# Nanobody mutations against fatty acid binding protein 6, round by round

The target is fatty acid binding protein 6 from Estrildidae, the estrildid finches; the sequence may be one domain of it. It belongs to a family of small proteins that carry lipids inside cells.

Target sequence: MAFSGKYEFEGDENYDAFVQKIGLPSDKVEMGRNCKIVTEVVQNGNDFTWTQHFPGGRTTTNTFTVGKEADMETMGGKKFKATVKMEDGKLVADFPNYRHTAEICGGKLVEISTSSGVVYKRTSKKIA

The binder is a nanobody, a single antibody domain, numbered here sequentially along the chain.

Starting binder sequence: EVQLVESGGGLVQAGGSLRLSCVASGITLSYLANAWYRQPPGNERDWVATILEWREFYADSVKGRFTVSRDNAKNTLYLQMNSLEPEDTATYYCWDPLNNIWGQGTLVTVSS

The two are predicted to dock like this:
Amino acid sequence: MAFSGKYEFEGDENYDAFVQKIGLPSDKVEMGRNCKIVTEVVQNGNDFTWTQHFPGGRTTTNTFTVGKEADMETMGGKKFKATVKMEDGKLVADFPNYRHTAEICGGKLVEISTSSGVVYKRTSKKIA
Amino acid sequence: EVQLVESGGGLVQAGGSLRLSCVASGITLSYLANAWYRQPPGNERDWVATILEWREFYADSVKGRFTVSRDNAKNTLYLQMNSLEPEDTATYYCWDPLNNIWGQGTLVTVSS
């Protein structure tokens, strides 16, 4: 399924349980609620350019090819290496104690992050 | 044995910098969230910073001076502390909330 498009955060699942478990102070909980990330995806076959625009103007761009190790960067500028795989139409990044999946479901970008048995899901609507 | 061990604390003059490290062993740090807390002498433990997969949060008193980061390959959480003030004097603890494991603490003393 083609991932190409521009997607805007529209909702998440498990935010309240997640922030309660991590002990985030109440004012920061509200600051983080409904984080309006815009994700731009350019897909050419197995080659991806994945750009995230965060509130406040910060932008992170990662380029990868499915099945090949890539140099990647977190929002904070930290470099790491990852191999993104395609499994059942989902992009999968899998590390020790971390799994991220991305898929197109009903025309929307659905992302699930899992660590230590805790799951956080984001859904973004296609806007371009 | 599962543990978090902080290091990098010490005595520093006001205006100085320190980098704290928190190394996890026997377990892999939970990438979704890790945090730093501090306990000033004679006071309760105060939240300092939290790093999420996609965002960092800071206590207002340290914002702009402290930076939380992590190195997944080294299973290590960091706190870079710049422009230190005497009010930053505390024992600093790292926390993996999803595994509910605390470090033993590292003492930071900022002299005037």

All structures and effects below are computed from models and interface scoring; none was measured, so real binding is unknown.

In the starting model, all three CDRs touch the target. In CDR1, binder L32 packs on target F18, S113, T114 and S115, Y31 packs on Y98, and S30 hydrogen-bonds to S116. In CDR2, L52 packs on F18, W54 on C35 and Y120, and F57 on L24, K28 and G32, while R55 hydrogen-bonds to the backbone of M31. In CDR3, W95 and P97 pack on I22, and L98 on K21, S115 and V118. Framework residue D60 forms a salt bridge with K28, though it also sits near the like-charged D27. This design is the first template, and each round mutates the current one.

## 1. L32->W

L32->W, in CDR1, underperforms in silico by a wide margin, so the template is unchanged. The leucine packs on target F18, S113, T114 and S115. With tryptophan, the model no longer places the binder confidently, so there are no new contacts to read. Possibly the much larger ring does not fit while its surroundings stay as they are.

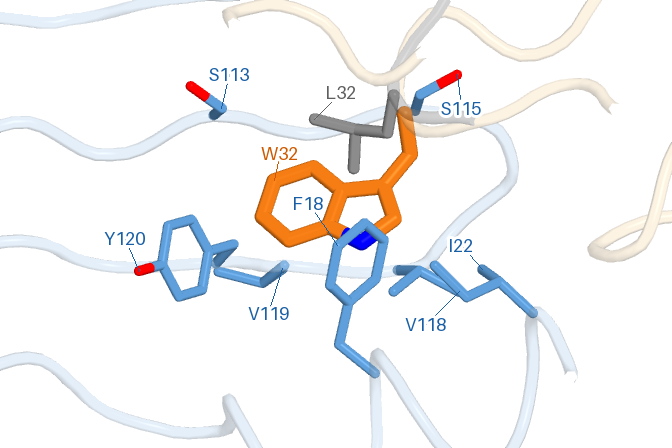
Close-up of L32->W laid onto the earlier pose, with the old side chain gray, the new one orange and target residues including F18, I22, S115 and V118 blue. These views use one predicted model apiece and draw its polar contacts as dashes; some don't hold up in repeat predictions, and the text doesn't count them.

## 2. Y31->W + L32->W + W54->Y

With Y31->W + L32->W in CDR1 and W54->Y in CDR2, predicted affinity is far lower, and the template stays. Y31 had packed on target Y98 and W54 on C35 and Y120. The triple mutant gives no reliable placement, so the contacts can't say which change hurts, although L32->W has already failed alone.

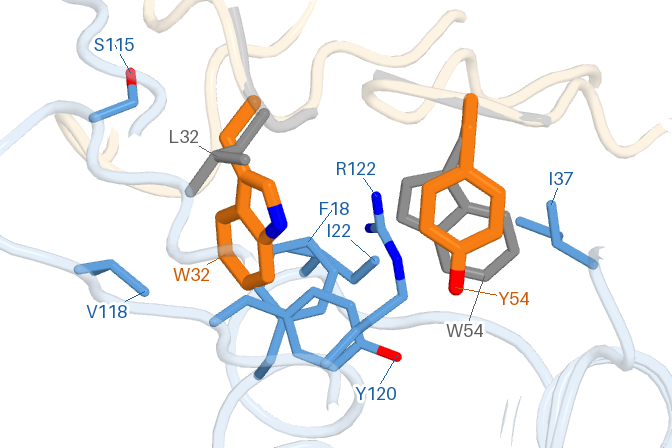
Close-up of L32->W and W54->Y laid onto the earlier pose, near target F18, I22, I37, V118 and Y120.

## 3. Y58->K

Y58->K, late in CDR2, is much worse in the predictions and is dropped. Y58 makes only marginal contact with target K28, and the lysine variant has no trustworthy pose. A second positive charge near K28 may be unwelcome, but so slight a starting contact doesn't explain so large a drop.

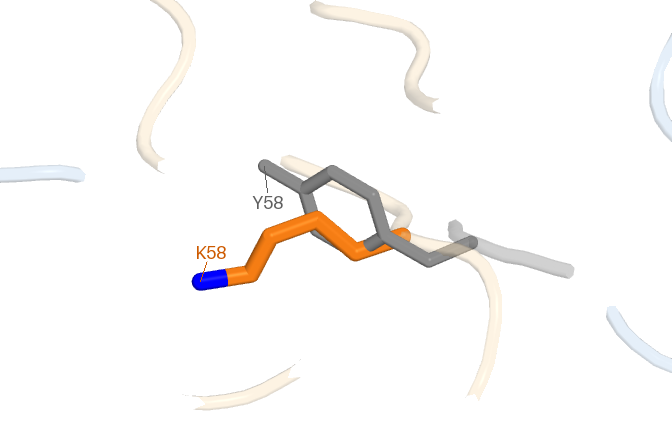
Close-up of Y58->K, where no target residue is close enough to be drawn.

## 4. R55->L + L98->Y + N99->P

The combination R55->L + L98->Y + N99->P, one mutation in CDR2 and two in CDR3, underperforms the template heavily in silico; nothing carries over. Before the change, R55 hydrogen-bonds to the backbone of target M31, L98 packs on K21, S115 and V118, and N99 hydrogen-bonds to S116. Leucine and proline side chains cannot replace those two hydrogen bonds, which may contribute. The binding pose is uncertain, and the three effects can't be separated.

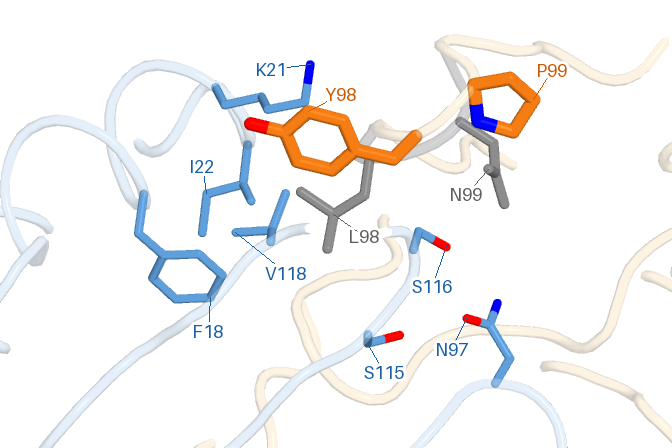
Close-up of L98->Y and N99->P laid onto the earlier pose, near target K21, I22, N97, S116 and V118.

## 5. S30->L

S30->L, in CDR1, brings a large fall in predicted affinity, and the template keeps its serine. S30 hydrogen-bonds to target S116. Leucine's side chain can't form that bond, a likely part of the problem, though the variant has no dependable pose in which to check it.

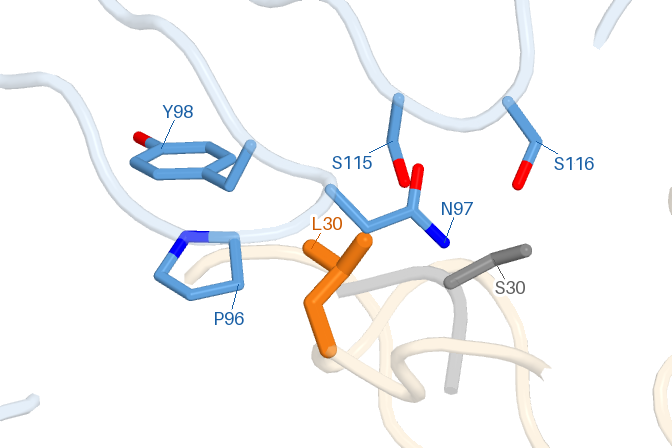
Close-up of S30->L laid onto the earlier pose, near target P96, N97, Y98, S115 and S116.

## 6. Y31->F + L32->I + L98->F

Y31->F + L32->I in CDR1 with L98->F in CDR3 is far behind the template in silico, so all three are discarded. On paper they look gentle: each keeps a hydrophobic or aromatic side chain. Y31's hydrogen bond to target S115 comes from its backbone, so losing the hydroxyl need not remove it. The model cannot settle on a pose, and the earlier contacts don't explain the result.

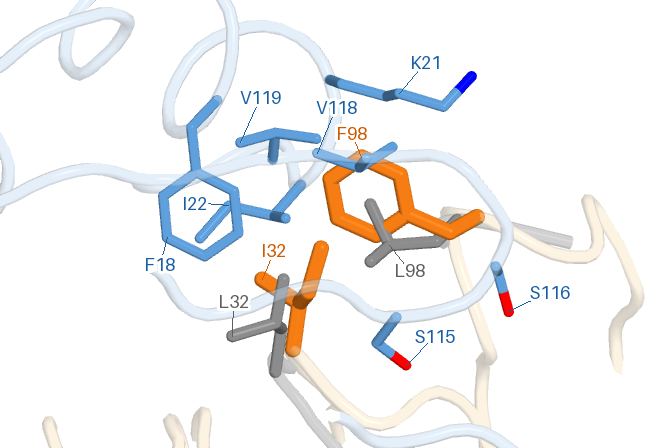
Close-up of L98->F and L32->I laid onto the earlier pose, near target F18, K21, I22, S115 and V118.

## 7. A33->S + Y58->H + L98->S

For A33->S + Y58->H + L98->S, spread over the three CDRs, predicted affinity drops sharply, and the template stands. A33 packs on target I22, and L98 on K21, S115 and V118. Serine is more polar than either, so weaker hydrophobic packing is a reasonable suspicion. Without a confident pose, neither it nor the histidine can be singled out.

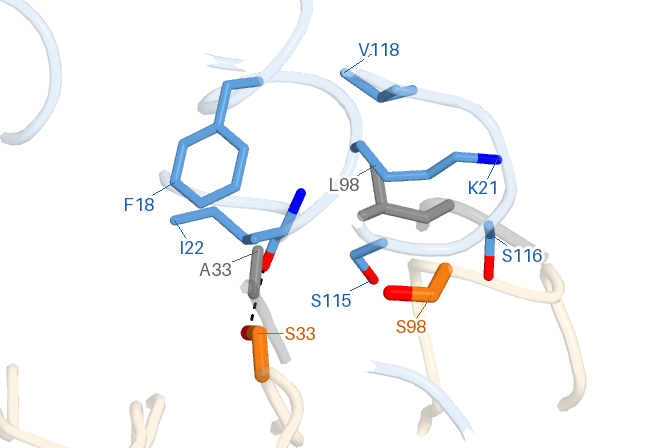
Close-up of L98->S and A33->S, near target F18, K21, I22, S115 and V118.

## 8. L52->Y + E53->D + W54->G

The CDR2 trio L52->Y + E53->D + W54->G underperforms by a large margin in the modelling and is not kept. In the template, L52 packs on target F18, E53 hydrogen-bonds to Y98 and S113, and W54 packs on C35 and Y120. Glycine has no side chain to replace the tryptophan's packing, which probably costs something. The pose is too uncertain to divide the blame.

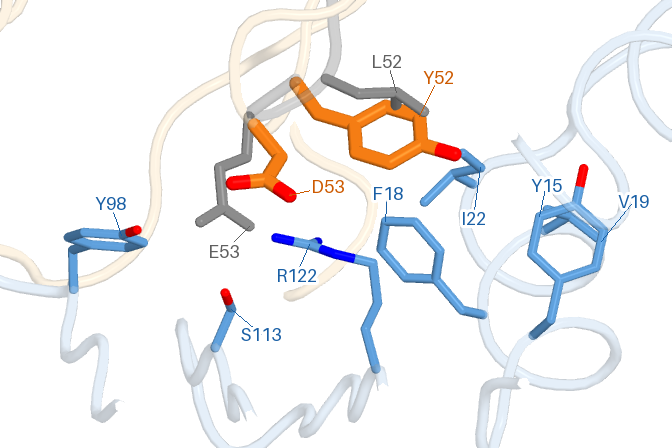
Close-up of E53->D and L52->Y laid onto the earlier pose, near target F18, I22, Y98 and S113.

## 9. L32->W + Y58->F + L98->F

L32->W + Y58->F + L98->F outperforms the template in silico, a clear gain, and all three mutations carry forward. W32 keeps the contacts leucine had with target F18, S113, T114 and S115 and adds Y98, V118 and Y120. F58 now makes a backbone hydrogen bond to K28. F98 still packs on K21, S115 and V118, adds F18 and I22, and forms a backbone hydrogen bond to S116. The two larger aromatic side chains plausibly cover more hydrophobic surface. L32->W failed alone, so it seems to depend on its partners, but which of them matters is untested.

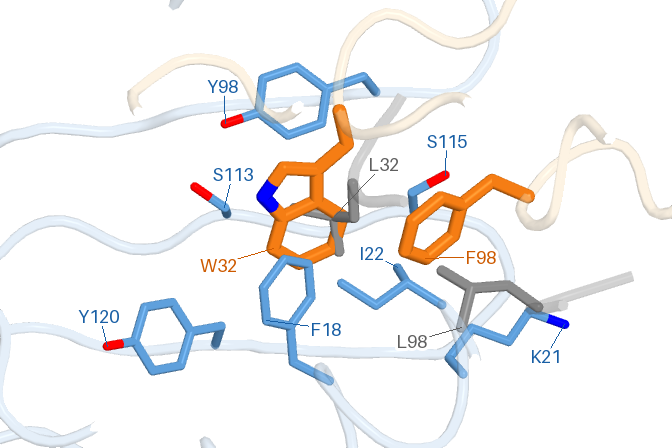
Close-up of L32->W and L98->F, near target F18, K21, I22, Y98, S113 and Y120.

## 10. Y31->V + W32->H + E56->Y

Applied to the new template, Y31->V + W32->H + E56->Y sends predicted affinity far down; none is kept. In this template Y31 packs on target T74, F95 and Y98, with a backbone hydrogen bond to K78, but V31 touches only Y98. H32 retains F18 and Y98 and loses the tryptophan's other five contacts. Y56 gives up E56's salt bridge with R58 for a marginal touch on G76. W54 gains I37, and R55 gains a hydrogen bond to the backbone of G32. Smaller side chains at 31 and 32 probably bury less surface, though the three changes remain entangled.

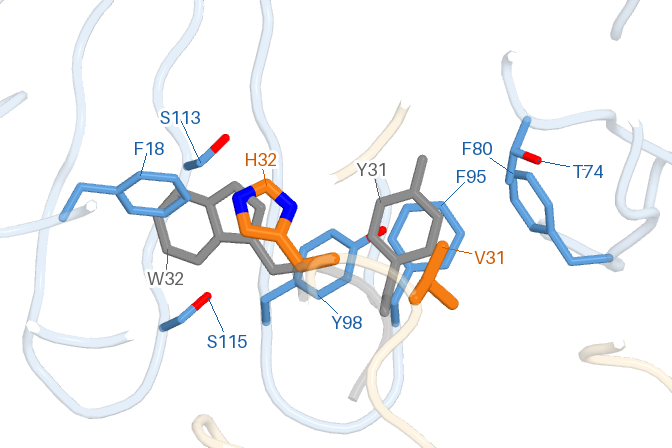
Close-up of W32->H and Y31->V, near target F18, T74, F80, F95 and Y98.

## 11. Y31->W

Y31->W alone is predicted to bind better than the template, a plain improvement, and it becomes part of the next one. W31 keeps target T74, F95 and Y98 and adds F80. The backbone hydrogen bond to K78 gives way to one with the backbone of P96, and W47 also reaches L24. Two polar contacts disappear: E53's hydrogen bond to Y98 and E56's salt bridge with R58. The larger aromatic surface against F80, F95 and Y98 may outweigh them.

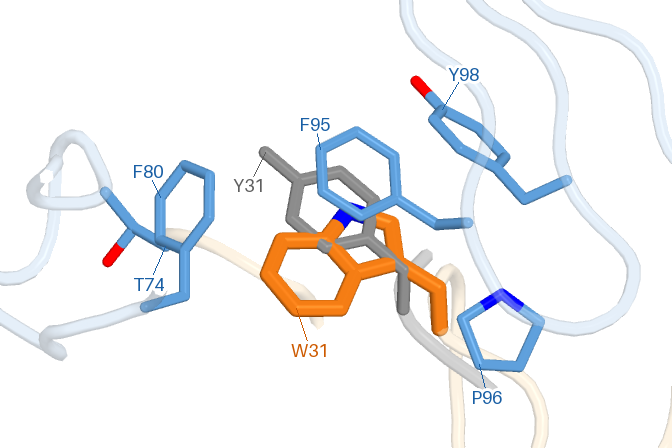
Close-up of Y31->W, near target T74, F80, F95, P96 and Y98.

## 12. L52->G

L52->G, in CDR2, fares far worse in the predictions, and L52 stays. The leucine packs on target F18; glycine has no side chain to do so, which probably matters. The mutant's placement is not predicted with confidence, so any wider rearrangement is unknown.

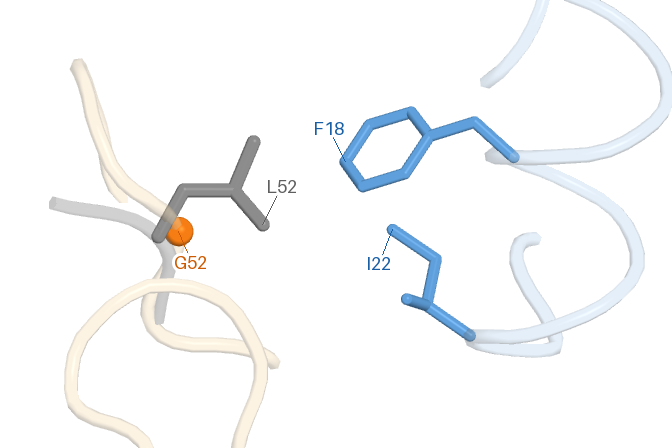
Close-up of L52->G laid onto the earlier pose, near target F18 and I22.

## 13. F98->D

F98->D, in CDR3, underperforms severely in silico, and the phenylalanine is retained. F98 packs on target F18, K21, I22, S115 and V118, with backbone hydrogen bonds to N97 and S116. D98 instead hydrogen-bonds to S115 and S116. Elsewhere, W31 loses its backbone bond with P96 and W47 loses L24, while L52 moves from F18 to I22, W54 picks up F18, and E53 gains a backbone bond with M75. A small, charged side chain is likely a poor substitute for an aromatic one beside F18, I22 and V118.

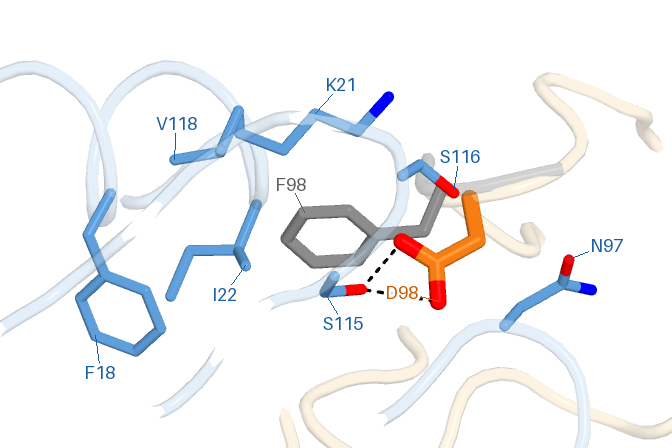
Close-up of F98->D, near target F18, K21, I22, S115, S116 and V118.

## 14. W31->L + T50->L + F98->I

With W31->L + T50->L + F98->I, one mutation per CDR, predicted affinity is much lower, and the template holds. W31 packs on target T74, F80, F95 and Y98, T50 on L24, and F98 on F18, K21, I22, S115 and V118. Two aromatic rings are lost at once, a plausible cost, but no confident pose emerges and T50->L is never isolated.

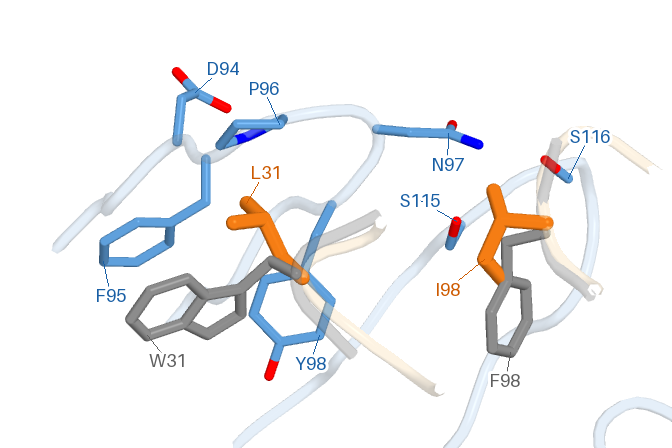
Close-up of F98->I and W31->L laid onto the earlier pose, near target F95, P96, N97, Y98 and S116.

## 15. W32->L

W32->L, which restores the original residue in the current template, is greatly outperformed by it in silico, so W32 remains. L32 keeps target F18 and Y98 but loses S113, T114, S115, V118 and Y120. W31's backbone bond with P96 and W47's contact with L24 go too. The smaller side chain probably leaves part of the surface uncovered now that its neighbors have changed.

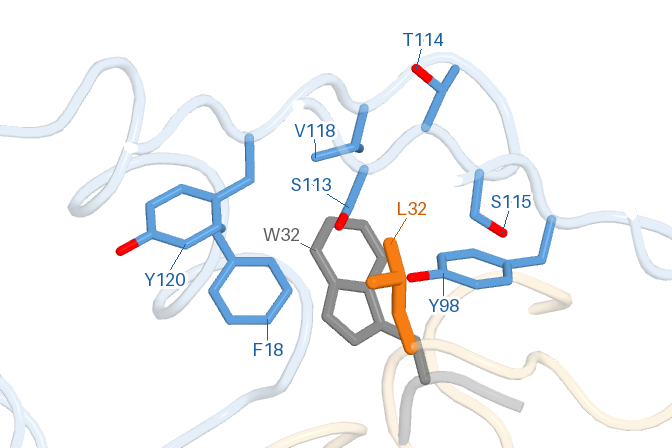
Close-up of W32->L, near target F18, Y98, S113, T114, V118 and Y120.

## 16. F98->W

F98->W, in CDR3, lands far below the template in predicted affinity and is rejected. F98 packs on target F18, K21, I22, S115 and V118. Tryptophan is also aromatic, but larger, and may be too bulky here; with no confident pose, that remains a guess.

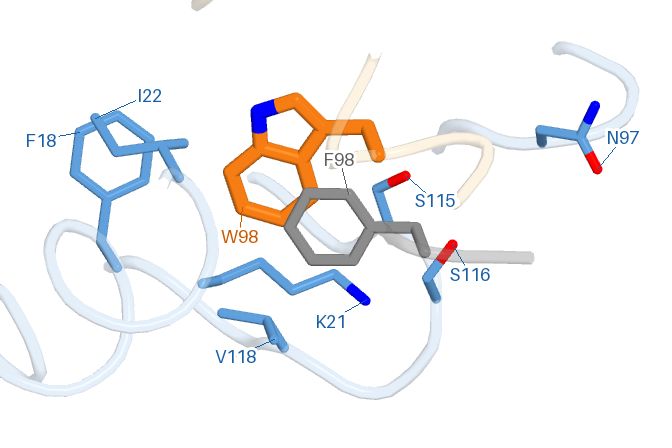
Close-up of F98->W, near target F18, K21, I22, S115, S116 and V118.

## The overall best

The best design is the template from round 11, carrying Y31->W, L32->W, Y58->F and L98->F. Its predicted affinity is far higher than the starting design's, and its modelled interface is confident.

Final binder sequence: EVQLVESGGGLVQAGGSLRLSCVASGITLSWWANAWYRQPPGNERDWVATILEWREFFADSVKGRFTVSRDNAKNTLYLQMNSLEPEDTATYYCWDPFNNIWGQGTLVTVSS

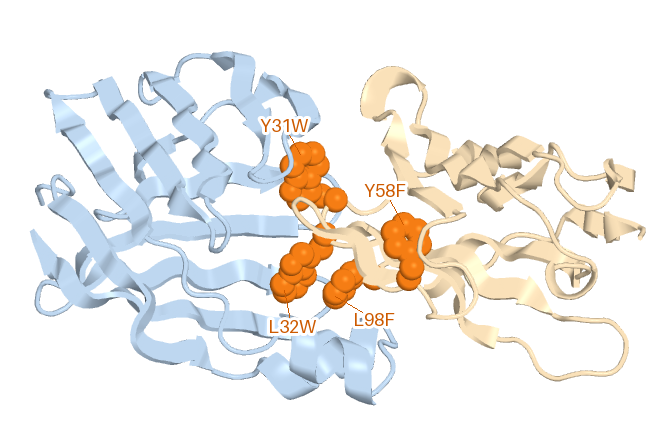
The whole final complex, with the target pale blue, the binder pale orange and the side chains that differ from the start shown as orange spheres.

## What this target wants from a binder

The predictions favor a broad aromatic and hydrophobic face. At binder position 31, tryptophan is the best supported choice, since it improves on tyrosine by itself, against target T74, F80, F95 and Y98. At 32, tryptophan is favored once F58 and F98 are present, covering F18, Y98, V118 and Y120; in the original setting it fails alone, so context matters. At 98, phenylalanine suits the patch around F18, I22 and V118. Aspartate and tryptophan each fail there alone, which argues against both charge and excess bulk.

Position 52 needs a side chain that packs on F18: leucine serves, and glycine does not. Serine at 30 looks worth keeping over leucine. At 58, lysine near K28 is best avoided; phenylalanine belongs to the successful trio, but its own share is unknown.

The evidence is thinner where mutations were tried only in groups. Keeping W54, R55 and N99 is the cautious choice, as is keeping A33 and T50, because every group that changed them did much worse. D60 was never varied, so its salt bridge with K28 is a modelled feature, not a tested requirement.